Biochemist: A tryptophan sits on a helix at this site, among tyrosines, arginines and lysines. The target is the ribonuclease P protein component from Nitrospirota, and the binder is a nanobody, with each chain numbered sequentially.

Target: MKYGSWVSKLKYKIRAGWEYRYIYRNGRRKANRYFVLYYLKTNLGYSRFGISVNRKLGGAVKRNRIKRLIREIIRLRDDAKQMGLDMVIIAREGMIGVNYKEANDAFGNLIAHLEA

Starting nanobody: EVQLVESGGGLVQPGGSLRLSCAASGFTSSVDAMAWYRQAPGKGRELVAGITNYRVTRYADSVKGRFTISRDNAKNTLYLQMNSLRPEDTAVYYCAADADDDDDDDEFYEYWGQGTLVTVSS

Predicted starting complex, target first:
């Protein structure tokens, strides 16, 4: 069973500001026009996820839609969950008005070539 | 009212040890993550070590192998065991805690203590 809200569960969520800052400082970075991804290996045997949507991308409704799209992508991607990474996913302007398929394809392309 | 109270700072010789404590009170829910920061004179505040409710730990490279972060969730108390202390570890050490009362992934409620001074000097 997929844990449909597991991204919001404390175990799988990167929640603290210091955690985000640590990953920005110490992790690796990869980007496309939809996302900036910061990532860092963990010893947890599973991945954790953080989501950031800058206020520049729009009002609360638009930002919340972008967050919901990213949460749904993560929920359905077992490949990402099994990579054993802390991943901070920063939305870029390419996410404005994007549909799920386009966003999911862009995320898949982003994570396909992460350094092993 | 949320409070973070640090203790355990002081003067210590190089190679010595100190254990810092931070007592957290006034939170309405469990504290999700706690961290130690430090600020040396003339420098910015930097992360030293962090720990989550699920015991995920992170350390600054400069302290790995020498410092150990731990927490007692039942007491809401954070610890930093500092071994093999060096003069460059001299700083005010601050306890920080995150408590998230809503479901917003990128909004943080960070709380800070007043700090405790650690001086490493002959």

What kind of evidence do we have?

Structural biologist: Every structure and outcome here is computed, and nothing is measured. The starting nanobody has no reliable placement on the target.

Biochemist: What does G50E+I51K+Y59V do in CDR2?

Structural biologist: It ranks lower than the start, our first baseline. Neither design docks convincingly, so contacts cannot explain the difference.

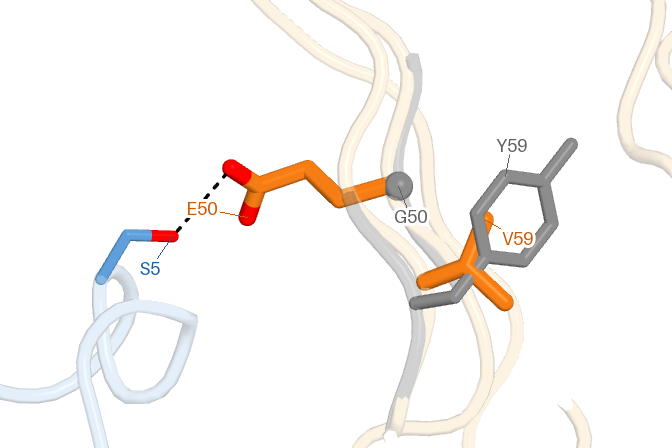
G50E and Y59V near target S5, with the old binder overlaid on the new pose; old side chains are gray, new ones orange and target residues blue. Dashes in these pictures mark polar contacts in a single prediction; the discussion ignores those that don't recur across predictions.

Biochemist: And G50A+D104G+E107D, spanning CDR2 and CDR3?

Structural biologist: That is a poorer predicted binder. Its placement remains uncertain, and no single mutation can be blamed.

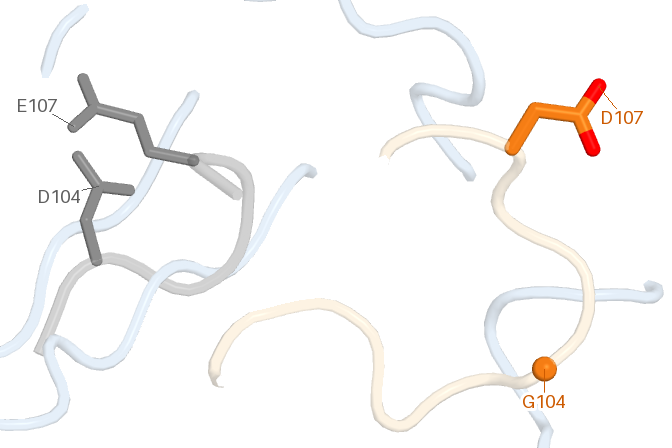
D104G and E107D, with the old binder overlaid on the new pose and no target residue close enough to show.

Biochemist: How does R58T fare alone in CDR2?

Structural biologist: It ranks lower too, again without a trustworthy structure to say why. The start remains the baseline.

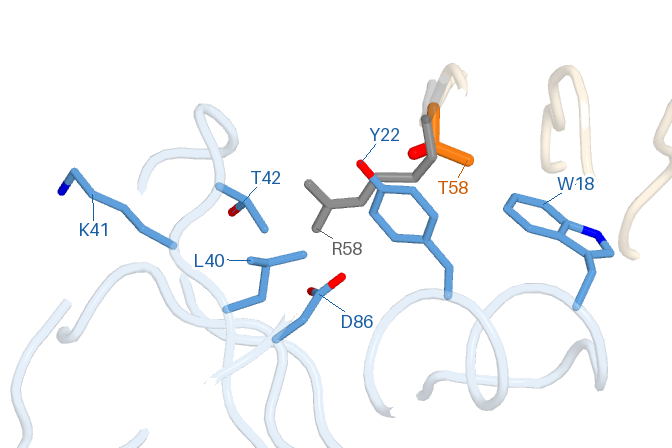
R58T with target W18, Y22 and L40.

Biochemist: What about R55G+D98E+D100Q?

Structural biologist: This is a better predicted binder and becomes the baseline. A credible pose appears. In CDR3, E98 forms a salt bridge with target R21, hydrogen bonds to the backbone of G17 and W18, and rests against W18. Binder Q100 lies against target R15, bonding to it through the backbone, and hydrogen bonds to Y20. G55 in CDR2 makes no consistent contact. Glutamate's extra reach may help, but no mutation is isolated.

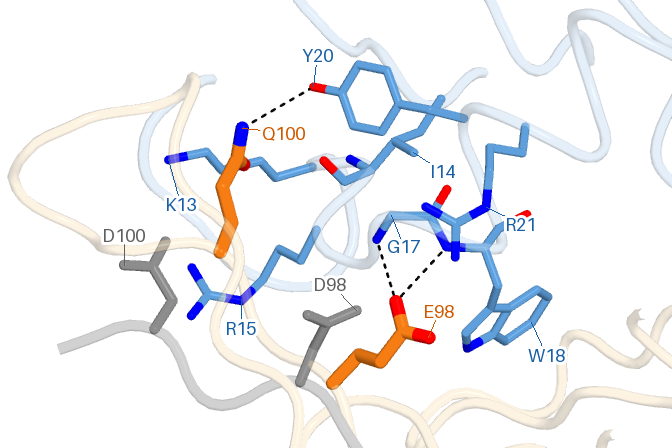
D98E and D100Q with target R15, G17, W18, Y20 and R21.

Biochemist: Building on that, what comes of D32S+D105L?

Structural biologist: It is expected to be a much weaker binder. In the baseline, D32 in CDR1 pairs with target R15, and D105 in CDR3 with target K13 and R71. With both acids gone, the pose becomes unreliable.

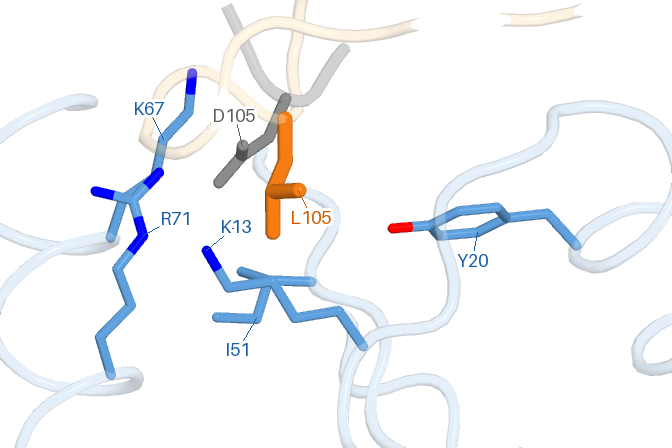
D105L with target K13, Y20, I51, K67 and R71.

Biochemist: And M34L+A99E+D105S?

Structural biologist: It ranks higher, and all three carry forward. Binder residue 34 grazes target W18 either way, and residue 99 loses a faint contact with R15. S105 gives up its salt bridges, but binder D103 and D104 take over target K13 and R71, while binder E107 pairs with target R55. Neighboring acids seem to compensate, although binder E110 loses its bridge to R21.

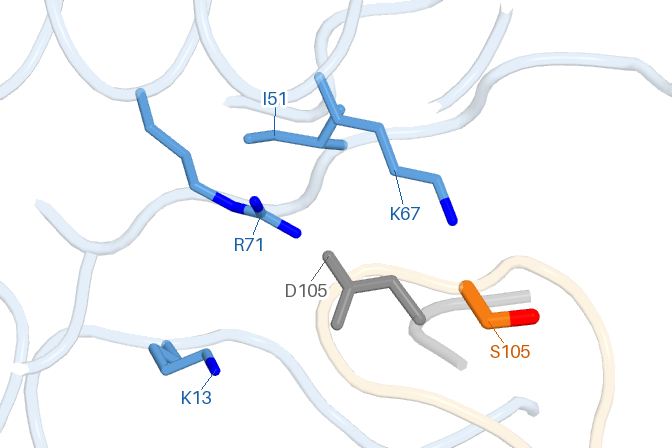
D105S with target K13, I51, K67 and R71.

Biochemist: What happens with D32T+N53D?

Structural biologist: We get a better predicted binder and a new baseline. T32 trades the salt bridge with target R15 for packing and a hydrogen bond to its backbone. In CDR2, where N53 has no stable partner, D53 supplies a bridge to R15. Binder A33, T52 and D106 gain contacts with target A16, R15 and Y24, respectively. The two mutations plausibly divide the work of holding the arginine's backbone and charge.

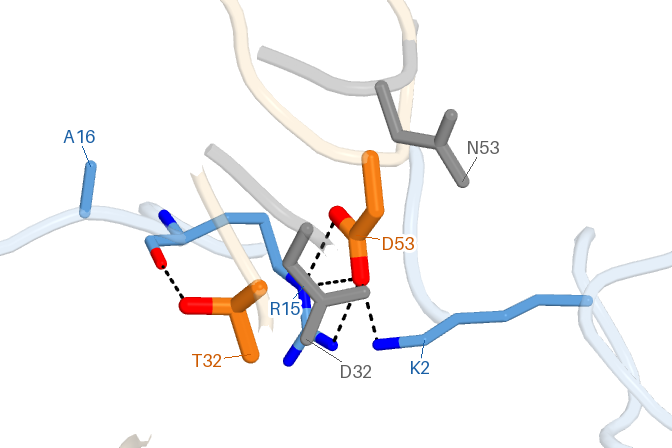
D32T and N53D with target K2, R15 and A16.

Biochemist: How does T32E+Q100Y compare?

Structural biologist: It ranks far lower. E32 pairs with target R15 but loses threonine's backbone bond. Y100 bonds to the backbone of target R15 and A16, where glutamine only brushes R15 and Y20. Yet the binder shifts, losing the packing of A33 and T52 and the bridge from D102 to target K67. The new contacts may cost more than they bring.

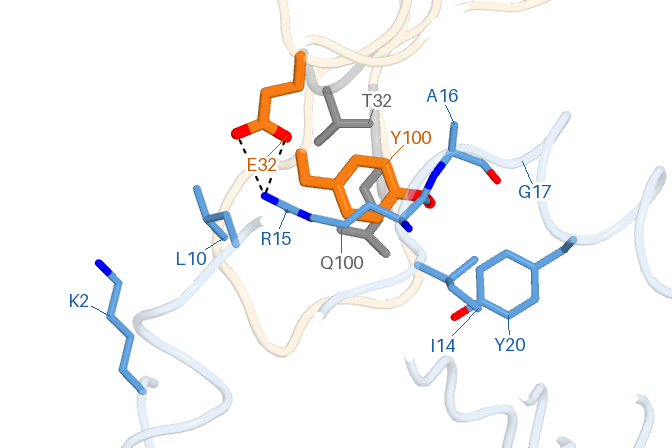
Q100Y and T32E with target R15, A16 and Y20.

Biochemist: What about T32D+D53N+Q100D?

Structural biologist: That is a far poorer predicted binder. D32 and D100 both form salt bridges with target R15, but the D53 bridge and T32 backbone bond disappear. The pose moves, and binder D106 loses target Y24. Where the acids sit seems to matter more than their number.

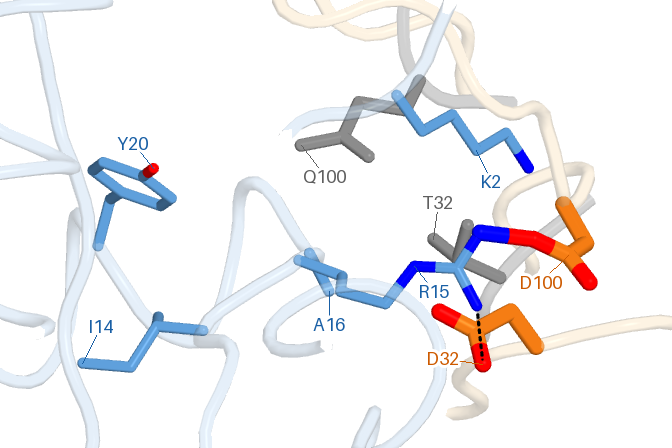
T32D and Q100D with target R15, A16 and Y20.

Biochemist: And the trial with D53N+D106S?

Structural biologist: A much weaker binder is expected. The baseline's D53 pairs with target R15, while D106 lies against target Y20 and S52 and hydrogen bonds to Y24 and S52. Without these carboxylates no dependable pose emerges, though their effects cannot be separated.

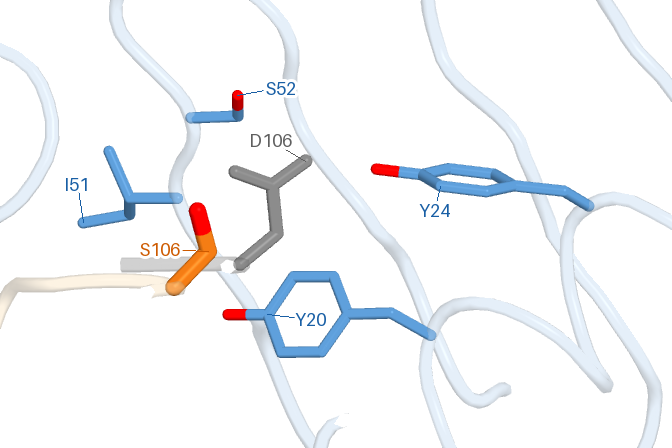
D106S with target Y20, Y24, I51 and S52.

Biochemist: What does S105I+F108Y do in CDR3?

Structural biologist: It ranks far below the baseline. I105 settles against target Y20 and S52, going beyond serine's glancing contacts. However, Y108 loses phenylalanine's packing against target R15, A16, G17 and Y20, and the binder shifts. The added hydroxyl may not fit, or isoleucine may displace the loop.

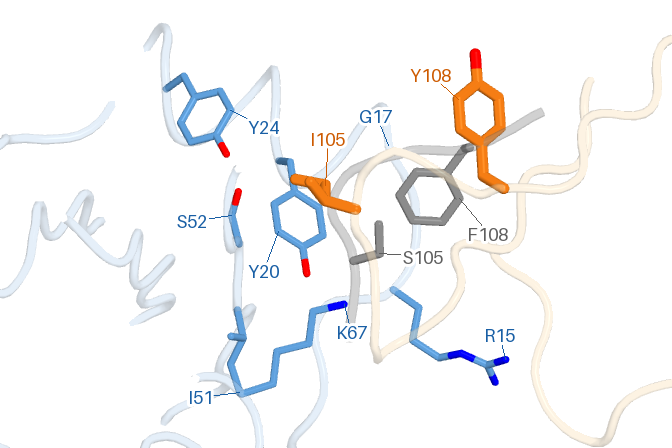
S105I and F108Y with target R15, G17, Y20 and S52.

Biochemist: And G50L by itself?

Structural biologist: It is a much poorer predicted binder. G50 just grazes target W18, and with leucine the placement becomes uncertain. There may be little room for a side chain, which would also fit the earlier trials containing G50E and G50A.

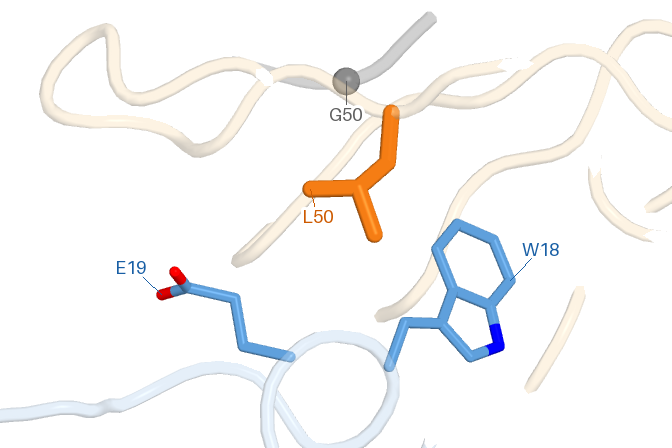
G50L with target W18 and E19.

Biochemist: How about T32R+S105A?

Structural biologist: That ranks far lower. R32 replaces threonine's hydrogen bond and packing with a positive charge beside target R15, probably a repulsive arrangement. A105 also loses serine's light contacts, so the blame may be shared.

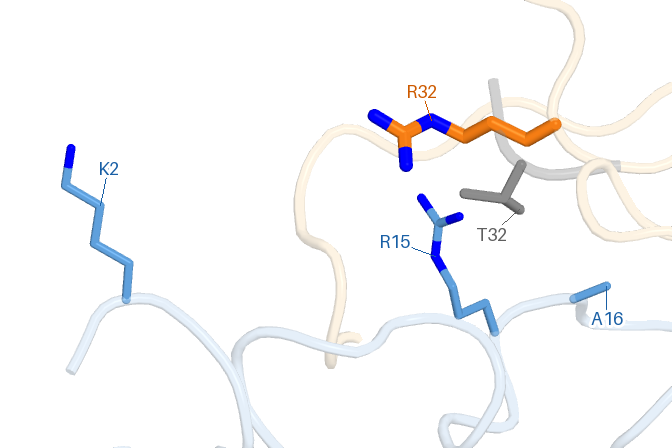
T32R with target K2, R15 and A16.

Biochemist: What comes of D103Y+D104F+D106R?

Structural biologist: It is expected to be a far weaker binder. In the baseline, the backbones of D103 and D104 bond to target K67, D104 bridges to K13 and R71, and D106 bonds to Y24 and S52. The variant has no convincing pose. Aromatics and an arginine likely suit this basic patch poorly.

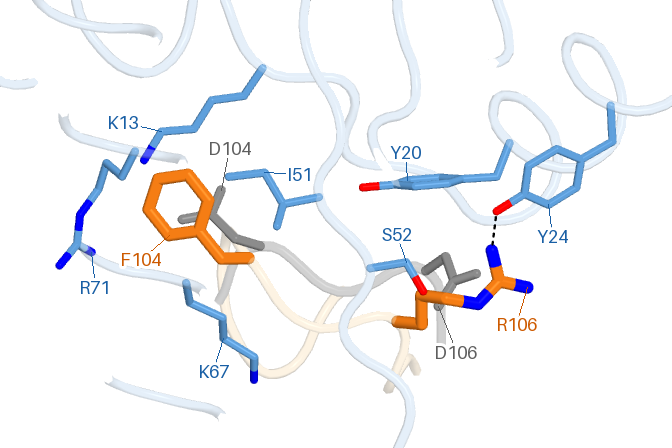
D104F and D106R with target K13, Y24, S52, K67 and R71.

Biochemist: And T32P+D106L?

Structural biologist: This one ranks lower. P32 only skims target R15 and cannot donate a hydrogen bond. L106 loses aspartate's contacts with target Y20, Y24 and S52, and the pose changes. Lost polar bonds at either position could be responsible.

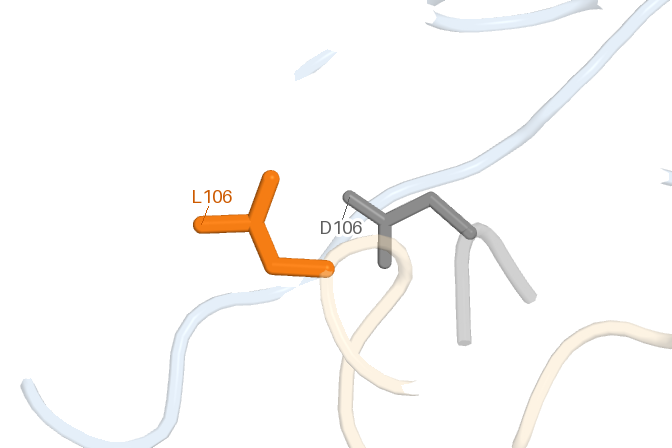
D106L, with the old binder overlaid on the new pose and no target residue near enough to draw.

Biochemist: What about V31I+L34M+Q100L?

Structural biologist: It is a far poorer predicted binder. In CDR1, residue 31 still lacks a steady partner, and residue 34 still grazes target W18. L100 leans on target K13 instead of brushing R15 and Y20, while binder D102 and D103 lose their bonds to K67. Packing is also gained elsewhere, so the contacts explain this only partly.

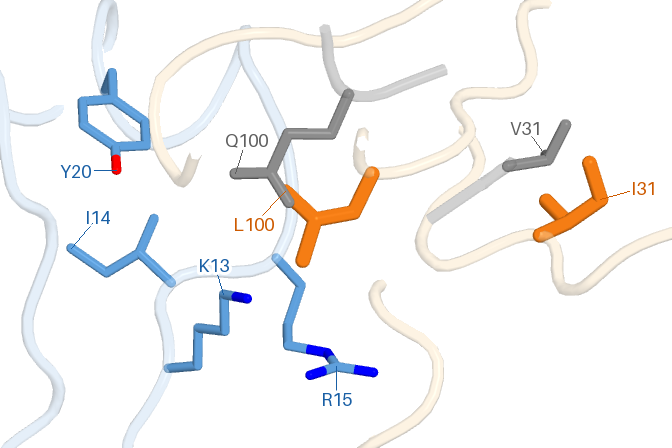
Q100L and V31I with target K13, I14, R15 and Y20.

Biochemist: How does Y54T fare in CDR2?

Structural biologist: It is expected to be a stronger binder and becomes the baseline. Tyrosine lies across target V7, L10 and K11, whereas threonine keeps only L10. Binder Q100 gains a hydrogen bond to target R15, while D103 and D104 lose their backbone bonds to K67. The smaller residue may seat more comfortably, but the contacts give no clear reason.

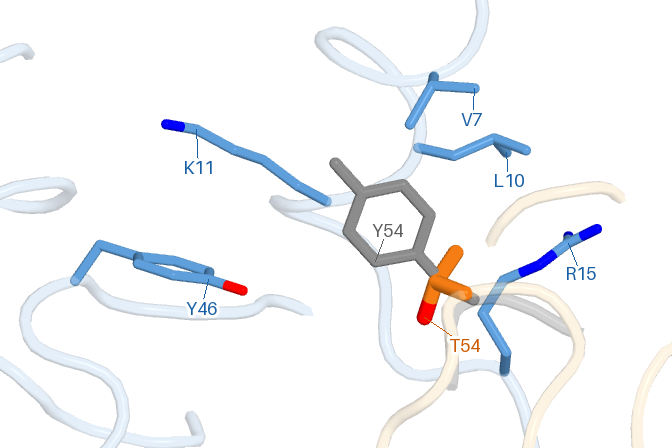
Y54T with target V7, L10, K11 and R15.

Biochemist: And T54D at that same position?

Structural biologist: It ranks far lower. Aspartate makes only faint contact with target L10 and R15, binder Q100 loses its hydrogen bond, and binder R58 comes close to the like charge of target R48. Beside a leucine, a carboxylate probably serves less well than threonine or tyrosine, which both offer nonpolar surface.

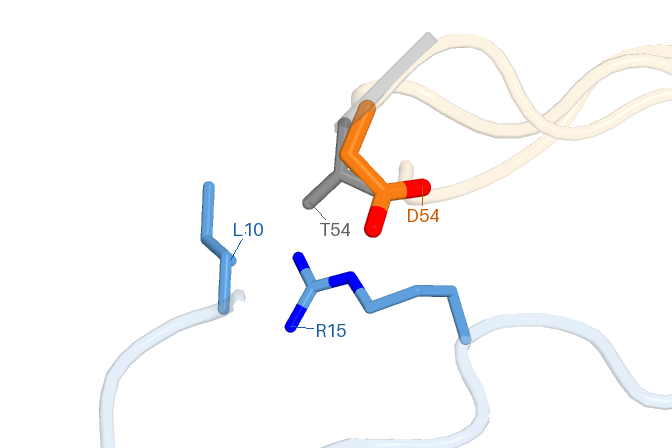
T54D with target L10 and R15.

Biochemist: Which design is best overall?

Structural biologist: The one carrying D32T+M34L+N53D+Y54T+R55G+D98E+A99E+D100Q+D105S. It ranks far higher than the start, and its interface is confidently predicted.

Final nanobody: EVQLVESGGGLVQPGGSLRLSCAASGFTSSVTALAWYRQAPGKGRELVAGITDTGVTRYADSVKGRFTISRDNAKNTLYLQMNSLRPEDTAVYYCAAEEQDDDDSDEFYEYWGQGTLVTVSS

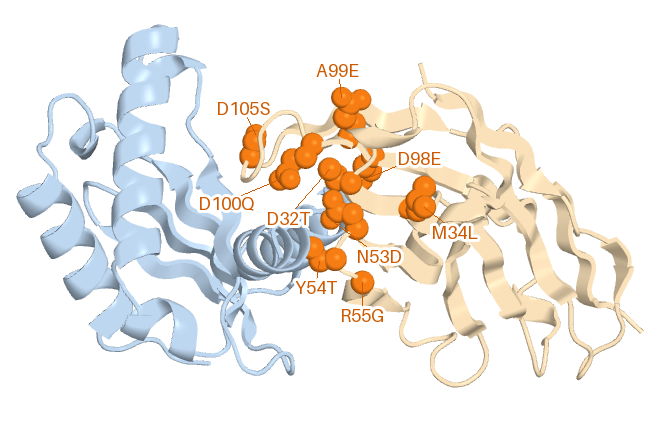
The final complex, with the target pale blue, the binder pale orange and side chains that differ from the start as orange spheres.

Biochemist: So what does this target want from a binder?

Structural biologist: The predictions favor surrounding target R15 with complementary binder residues: T32 for its backbone, D53 and D103 for its charge, Q100 for a hydrogen bond, and T52 and F108 for packing. Target W18 is covered by binder A33, L47, T52 and R58, while E98 reaches both the helix backbone and target R21.

They also favor an acidic CDR3, with D102, D103 and D104 facing the target's K13, K67 and R71, and D106 bonding to Y24 and S52. Single mutations support glycine at binder position 50 and a small, uncharged threonine at 54; the other preferences rest on combined mutations or modelled contacts.

The changes to avoid in the binder are bulk at 50, an acid at 54, a positive charge at 32 and stripping the acids from 103, 104 and 106. Designs with large hydrophobic residues at 100 or 105 also rank lower, even when those residues make new contacts.